Mutational analysis of a minibinder against a Flavobacteriales DUF306 protein

The starting design is a 66-residue minibinder with two helices, modelled against a DUF306 domain-containing protein from Flavobacteriales. Its first helix lies across a helix, strands and a loop of the target, and its second helix meets the strands. No experimental measurements are used: all structures and binding effects are computational predictions.

Target sequence (possibly one domain of the protein): MQKIRLTLVLMIGFFMNSCQTAAPVTDFSKIKQILETNKWVLQDNTGNVKGLDQQDVVLNFRYEDGLTVNGFAGCNSYQGKATLNSTTIRFSEIGSTKVYCPQMNQEKAYLDMLREVNRYEINGKNLSLFKDNLVLIRFKAL

Starting design: PPPEFDEEGESIEDKIETILDKLMFMLSNLENDIRNEGMTAEEVRRQLEQIVRMFREMLRRIEEEQ

Here is the predicted structure of the unmutated complex.
């Protein structure tokens, strides 16, 4: 009873303590799934960034004949295209509706920063978008 | 008379306010990293220098568009 139970615990602990060697960071299927299955809410140091009528600023990814994006930028809905590699992301063809609202400068800042992004990191529910080594904008998965 | 919007698209004040909002996003990110990741003074200084460089470039682009 005593030695068999101890052996089982040690074998289970040994397998659980077999450290995950670092998984390949280039698994696009997993990265694409994480991006697509989450609604990404823009963050600042106070929490969720809000646009008109206290609506969250959001980024959504869709795979439809390539990677596309859409969301709410604060005053307007927007859409665009994205190019994704193992470590890089670039946004292009960003267009939006043309409603003016009090958050329009924040919206322009957000969309302009999206256009500057060239790199990404995903850590759990956090998506960080960079220009080189500078974080420009961050999102949390809803 | 009020500023003309026909060919310019945005007033200079709007462009500057947009740049300030971009700066606030970048500074907000840095504040969170200082609080949550324990950055060294050297790392903080490097990040601030990058933010200042981006800010200067954004201002330079406004001057070229005028």
């Amino acid at each position: 009873m005593q030695k068999i139970r101890l052996t089982l615990v040690l074998m289970i602990g040994f397998f659980m303590n077999s450290c995950q060697t670092a998984a390949p960071v280039t698994d696009f299927s997993k990265i694409k799934q994480i991006l697509e299955t989450n609604k990404w809410v823009l963050q600042d140091n106070t929490g969720n960034v809000k646009g008109l009528d206290q609506q969250d600023v959001v980024l959504n990814f869709r795979y439809e004949d390539g990677l596309t994006v859409n969301g709410f930028a604060g005053c307007n809905s927007y859409q665009g295209k994205a190019t994704l590699n193992s470590t890089t992301i670039r946004f292009s063809e960003i267009g939006s509706t043309k409603v003016y609202c009090p958050q329009m400068n924040q919206e322009k800042a957000y969309l302009d920063m999206l256009r500057e992004v060239n790199r990404y990191e995903i850590n759990g529910k956090n998506l960080s978008l960079f220009k080189d080594n500078l974080v420009l904008i961050r999102f949390k998965a809803l | 008379p009020p500023p003309e919007f026909d060919e310019e698209g945005e007033s200079i004040e709007d462009k500057i306010e947009t740049i300030l909002d971009k700066l606030m996003f970048m500074l907000s990110n840095l504040e969170n990293d200082i609080r949550n990741e324990g950055m060294t003074a050297e790392e903080v200084r490097r990040q601030l220098e990058q933010i200042v460089r981006m800010f200067r470039e954004m201002l330079r682009r406004i001057e070229e568009e005028q």

On the binder's first helix, Glu17, Thr18, Asp21 and Lys22 face the target helix running through Asn105 to Met113. Binder Phe25 lies between that helix and target Leu42, and Met26 rests on target Leu136. Further along, binder Ser28, Glu31 and Asn32 meet the target loop at Asn45, while Asn29 hydrogen-bonds to the backbone of target Val135 and Leu136. The second helix places Gln50, Ile51 and Met54 against target Leu134. All mutations are in the binder, and each variant is built on and compared with the running best, initially the starting design.

Variant 1. Q47V replaces a second-helix glutamine that only grazes target Asn133 and Leu134. The mutation is predicted to strengthen the interaction with the target, and the variant becomes the running best. Val47 makes only faint contact with Leu134, and the salt bridge from binder Glu10 to target Lys108 is lost. A small nonpolar side chain may sit comfortably beside the leucine, but the contacts do not explain the gain.

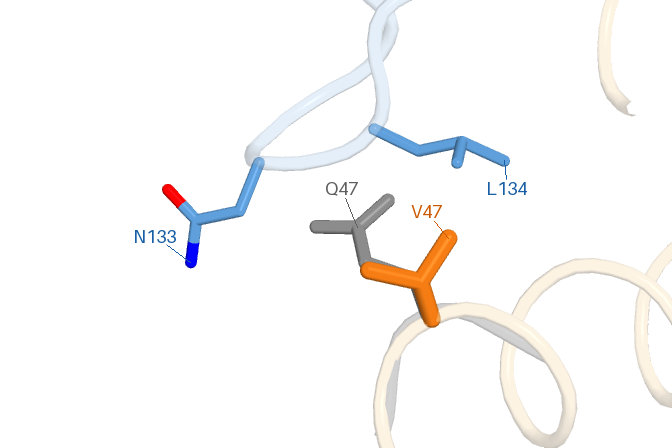
Q47V beside target Asn133 and Leu134, with the old side chain in gray, the new one in orange and target residues in blue. Only one of the repeated predictions is pictured each time, with dashes for its possible hydrogen bonds; the discussion ignores those that don't recur across predictions.

Variant 2. P3D+N32H changes a proline in the N-terminal loop, with no lasting target contact, and a first-helix asparagine resting on target Asn45. Introduced into this binder, the pair is a predicted improvement for binding and is carried forward. Asp3 stays clear of the target, whereas His32 lies against target Arg138 and hydrogen-bonds to it. Binder Asn29 engages Arg138 in the same ways, and binder Asp33 gives up its salt bridge to it. An imidazole ring can both pack against arginine and accept a hydrogen bond, making His32 the likelier contributor, although neither mutation is tested alone.

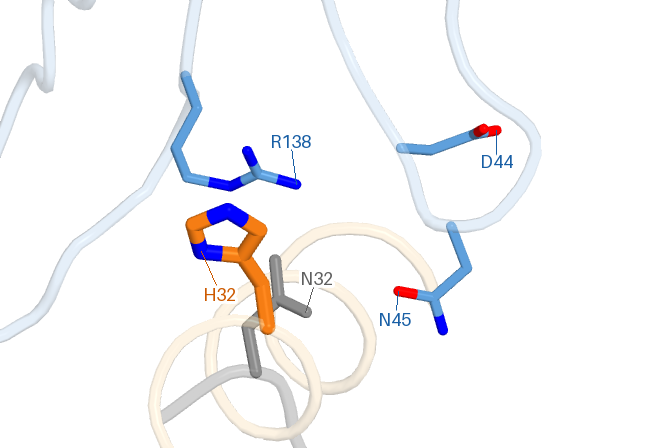
N32H with target Asp44, Asn45 and Arg138.

Variant 3. F25W enlarges the central aromatic residue of the first helix, which contacts target Leu42, Gln106 and Met113. Predicted affinity falls sharply, and Phe25 is kept. Trp25 retains Leu42, exchanges Gln106 and Met113 for target Ala109 and Tyr110, and hydrogen-bonds to the Leu136 backbone. Binder Asp21 loses hold of Gln106, and Ser28 no longer rests on target Asp44. The indole is probably too large to occupy the site without disturbing its neighbours, a cost that the new hydrogen bond does not repay.

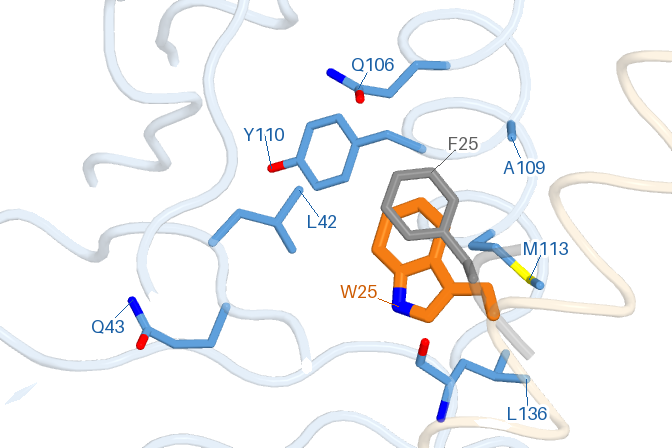
F25W among target Leu42, Gln43, Gln106, Ala109, Tyr110, Met113 and Leu136.

Variant 4. F5Y+D21T alters a loop phenylalanine with no persistent target contact and a first-helix aspartate that lies against target Gln106 and hydrogen-bonds to its backbone. Computed affinity is essentially level, so the running best stands. Tyr5 reaches target Lys98, and Thr21 packs against Gln106 and Ala109 without the hydrogen bond. Binder His32 also loses its hydrogen bond to target Arg138. Added packing may offset these losses, suggesting that position 21 need not be acidic.

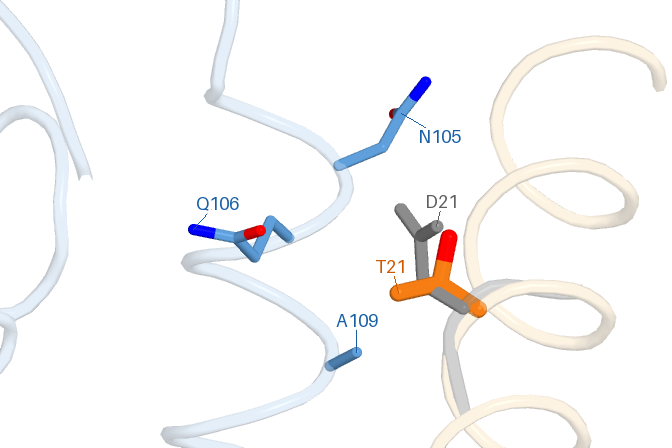
D21T with target Asn105, Gln106 and Ala109.

Variant 5. F5Y+E37Q pairs the same loop mutation with removal of a charge at the far end of the first helix; neither original residue holds a target contact. The pair leaves predicted binding about as it is and is not retained. Tyr5 and Gln37 both remain unengaged, so the Lys98 contact of variant 4 does not recur. Hydrogen bonds from binder Glu17 to target Asn105 and from Ser28 to the side chain of target Asn45 drop out, apparently at little cost.

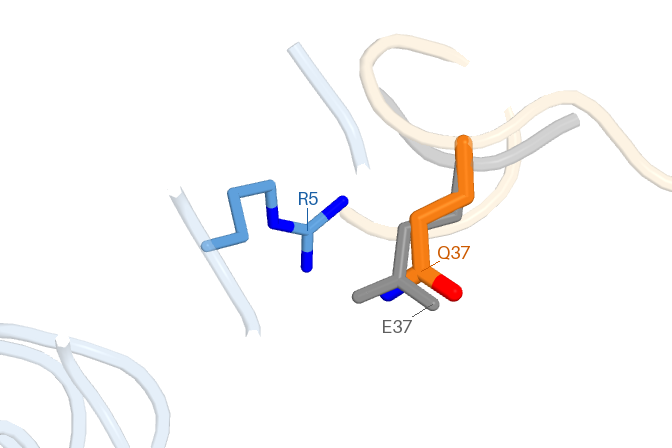
E37Q with target Arg5.

Variant 6. E43M replaces a second-helix glutamate that has no stable contact with the target. Following this mutation, the binder is expected to bind about as strongly as before, and Glu43 stays. Met43 finds no partner either, and the other contacts are unchanged. A nonpolar side chain presumably adds little where it has no target surface to cover.

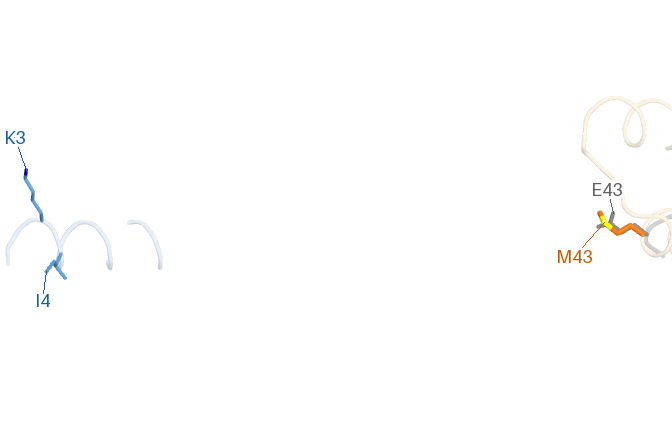
E43M with target Lys3 and Ile4.

Variant 7. D14E+M26F lengthens a first-helix aspartate that skims target Asn105 and replaces a methionine now lying on target Met113 and Leu136. The modelled interaction weakens greatly, and both mutations are dropped. Glu14 remains marginal and Phe26 has the same partners as the methionine, but the binder shifts on the target and its Ile51 leaves target Leu134. A rigid ring may fit this site less well than a flexible chain, although the pairing leaves the cause uncertain.

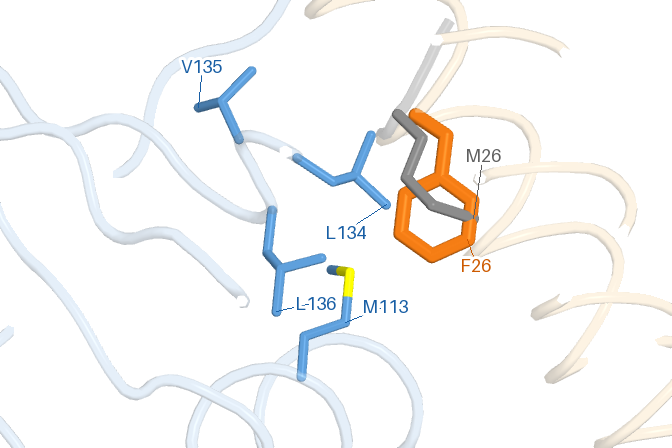
M26F with target Met113, Leu134, Val135 and Leu136.

Variant 8. D14N+E31Q converts two first-helix acids to amides: Asp14, at the fringe of target Asn105, and Glu31, which hydrogen-bonds to target Asn45. The change is close to neutral for predicted binding and is not adopted. Asn14 stays peripheral and Gln31 preserves the hydrogen bond, so that bond seems not to require a charge. Binder Ser28 trades its hydrogen bonds to Asn45 for packing, and Ile51 again leaves target Leu134, here without an evident penalty.

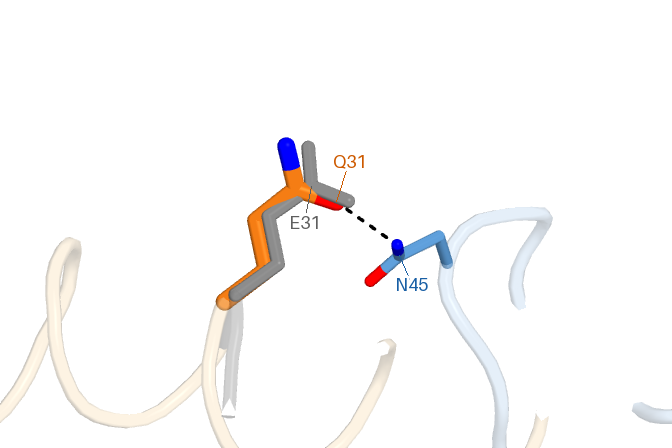
E31Q with target Asn45.

Variant 9. D14Y places a large aromatic side chain where the aspartate only brushes target Asn105. Predicted affinity stays about the same, as does the running best. Tyr14 spreads over target Met104, Asn105 and Lys108, and its backbone hydrogen-bonds to Asn105. Binder Thr18 and Asp21 also gain contact with Asn105, but Glu17 loses it. The mutation appears to redistribute contacts around this residue with no net benefit.

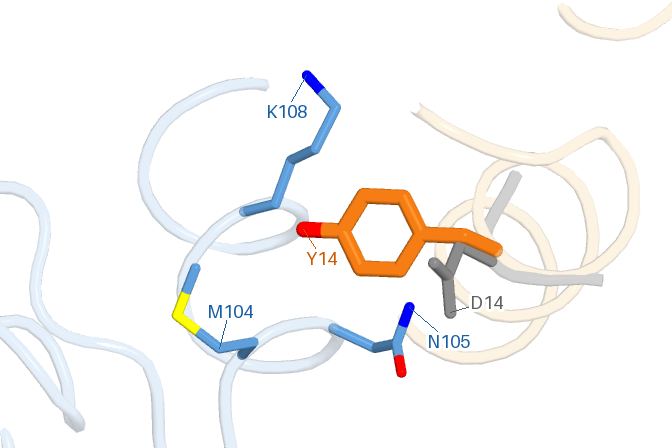
D14Y with target Met104, Asn105 and Lys108.

Variant 10. R61K shortens a basic residue late in the second helix, by now only weakly in touch with target Glu116. The computed effect on affinity is negligible, and Arg61 is retained. Lys61 has no lasting target contact. Elsewhere, binder Glu10 regains its salt bridge to target Lys108, while Glu17 loses its hydrogen bond to target Asn105. The arginine's faint contact therefore seems dispensable.

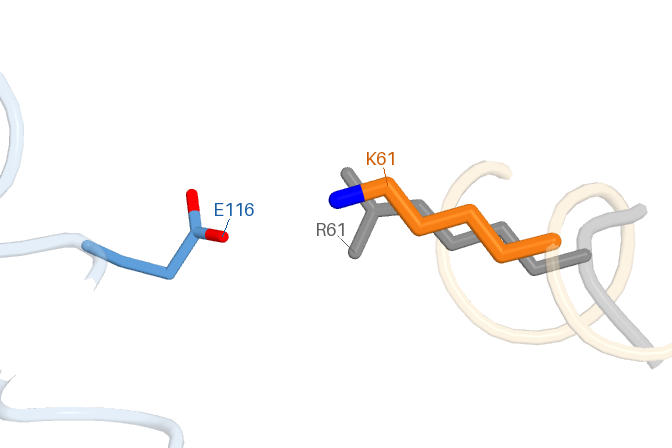
R61K with target Glu116.

Variant 11. R61Y puts an uncharged aromatic residue at the same position, on the outskirts of target Glu116. This mutation markedly weakens predicted binding and is discarded. Tyr61 makes no stable target contact, yet the binder moves: Met26 leaves target Met113 and Leu136, and Ile51 leaves Leu134. Since lysine is tolerated, a flexible, positive side chain may help maintain the binder's shape or placement, but direct contacts at position 61 do not account for the result.

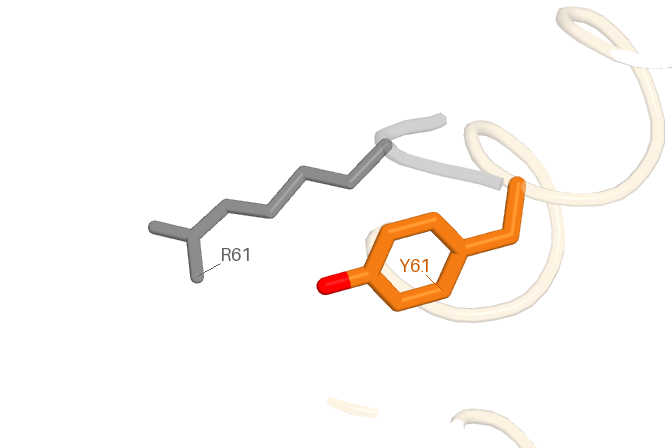
R61Y, with the old binder superimposed on the new pose and no target residue near enough to draw.

Variant 12. D14E+T18V combines the longer acid at the edge of target Asn105 with replacement of a threonine that rests on target Lys108 and Ala109. The binder is predicted to hold the target about as strongly as before, and neither mutation is kept. Glu14 is again marginal. Val18 keeps both of the threonine's contacts and adds Asn105, suggesting that shape matters more here than the hydroxyl. The tolerance of D14E also points to M26F as the probable liability in variant 7.

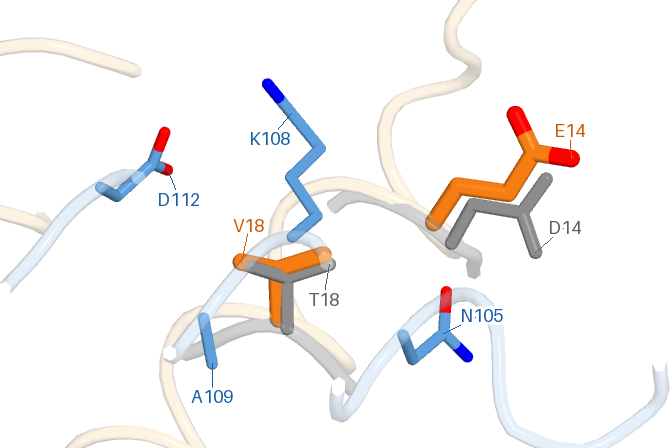
T18V and D14E with target Asn105, Lys108, Ala109 and Asp112.

Variant 13. E31P+N36H changes the first-helix glutamate that hydrogen-bonds to target Asn45 and a later asparagine with no regular target contact. The predicted interaction is much weaker, so the running best is unchanged. Pro31 scarcely reaches Asn45, and His36 remains unengaged. Binder Ser28 loses its hydrogen bonds to Asn45, and Asn29 its packing against target Arg138, although Phe25 gains neighbours. Proline lacks the backbone NH needed within a helix, so local distortion is a plausible cause, though N36H cannot be excluded.

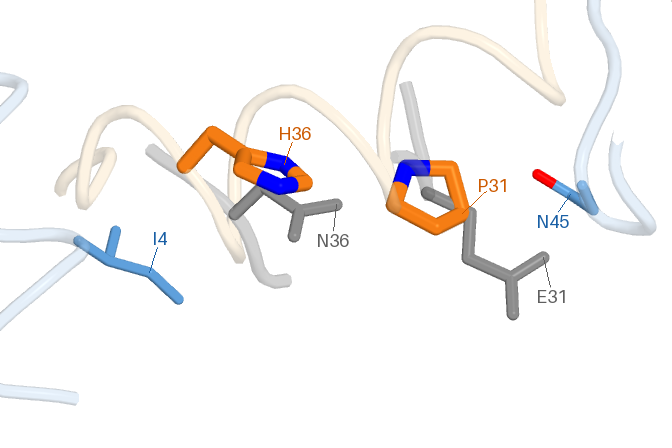
E31P and N36H with target Ile4 and Asn45.

Variant 14. D21I+V47R replaces the aspartate that contacts target Gln106 and bonds to its backbone, along with the valine at the edge of target Leu134. Together they improve predicted binding, and this variant becomes the running best. Ile21 packs against target Asn105, Gln106 and Ala109, while Arg47 only grazes Leu134 and Val135. The binder settles into a shifted pose, in which Asp14 hydrogen-bonds to Asn105, Phe25 exchanges Gln106 for target Val49, and Met26 and Ile51 release Met113 and Leu134, respectively. Isoleucine may cover the target helix better than aspartate or the smaller threonine, but the credit cannot be divided between the two mutations.

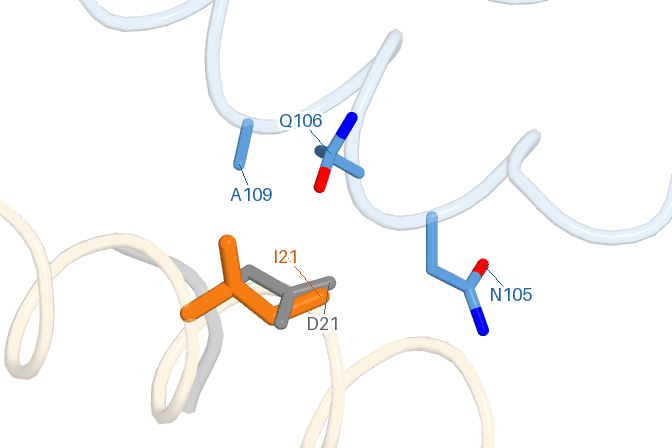
D21I with target Asn105, Gln106 and Ala109.

Variant 15. K22R+M54Y alters a lysine that lies along target Ala109, Asp112 and Met113, forming a salt bridge with Asp112, and a second-helix methionine resting on target Leu134 and Leu136. Predicted affinity goes down, and neither mutation is carried forward. Arg22 keeps the packing but moves its salt bridge to target Glu116, while Tyr54 exchanges Leu136 for target Lys131. The binder shifts, taking His32 off target Arg138 and bringing Arg47 close to that like charge. Either larger side chain could be responsible for the displacement.

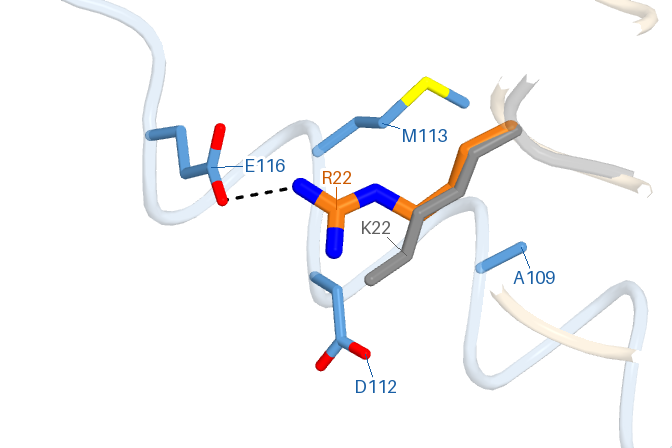
K22R with target Ala109, Asp112, Met113 and Glu116.

Variant 16. S28D puts an acid in place of a first-helix serine that hydrogen-bonds to the backbone of target Asn45. Computed affinity is practically unchanged, and Ser28 is retained. Asp28 packs against target Asp44 and Asn45, adds hydrogen bonds to Asn45 and forms a salt bridge with target Arg138. The cost of removing water from a carboxylate, particularly beside Asp44, may cancel these gains.

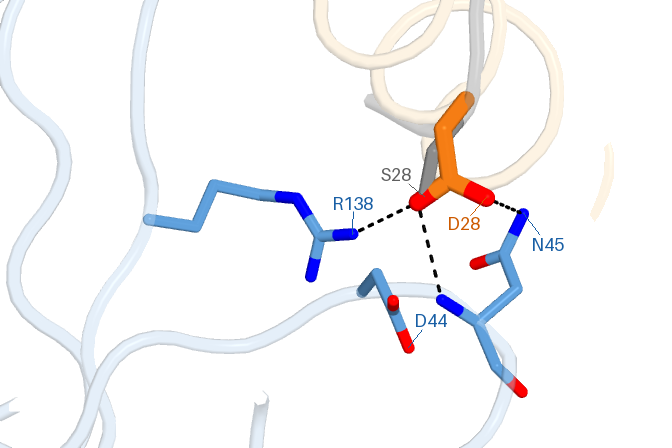
S28D with target Asp44, Asn45 and Arg138.

The best design overall is variant 14, which differs from the start by P3D+D21I+N32H+Q47R. Its predicted binding is far better than that of the starting design, and its interface is modelled with confidence.

Final design: PPDEFDEEGESIEDKIETILIKLMFMLSNLEHDIRNEGMTAEEVRRRLEQIVRMFREMLRRIEEEQ

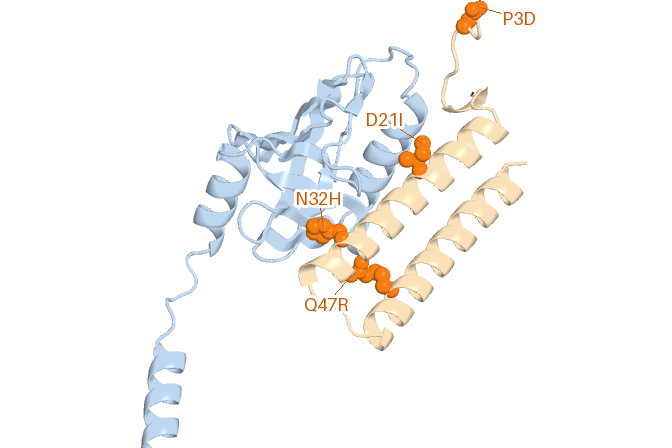
The whole final complex, with the target in pale blue, the binder in pale orange and the side chains that differ from the start as orange spheres.

Against this target, the predictions favor a nonpolar core with polar contacts around it. The core consists of binder Phe25 against target Leu42, Val49 and Met113, with flexible methionines at positions 26 and 54 covering the strand at Leu134 and Leu136. Along the target helix, the preferred arrangement has threonine or valine at 18, isoleucine at 21 and a lysine at 22 paired with target Asp112. At the other end, binder Asn29 bonds to the strand backbone and joins His32 at target Arg138, while serine or aspartate at 28 and glutamate or glutamine at 31 engage target Asn45. The support for Ile21 and His32 comes from paired mutations.

Position 14 accepts varied side chains, and both valine and arginine at 47 occur in variants with improved predictions despite little contact. The models disfavor tryptophan at 25 and tyrosine at 61, where arginine or lysine is preferred. With less certainty, they also argue against an aromatic ring at 26, proline at 31, and enlarging 22 and 54 together. Additional contacts alone do not reliably raise predicted affinity; the models favor side chains that fit without crowding the core.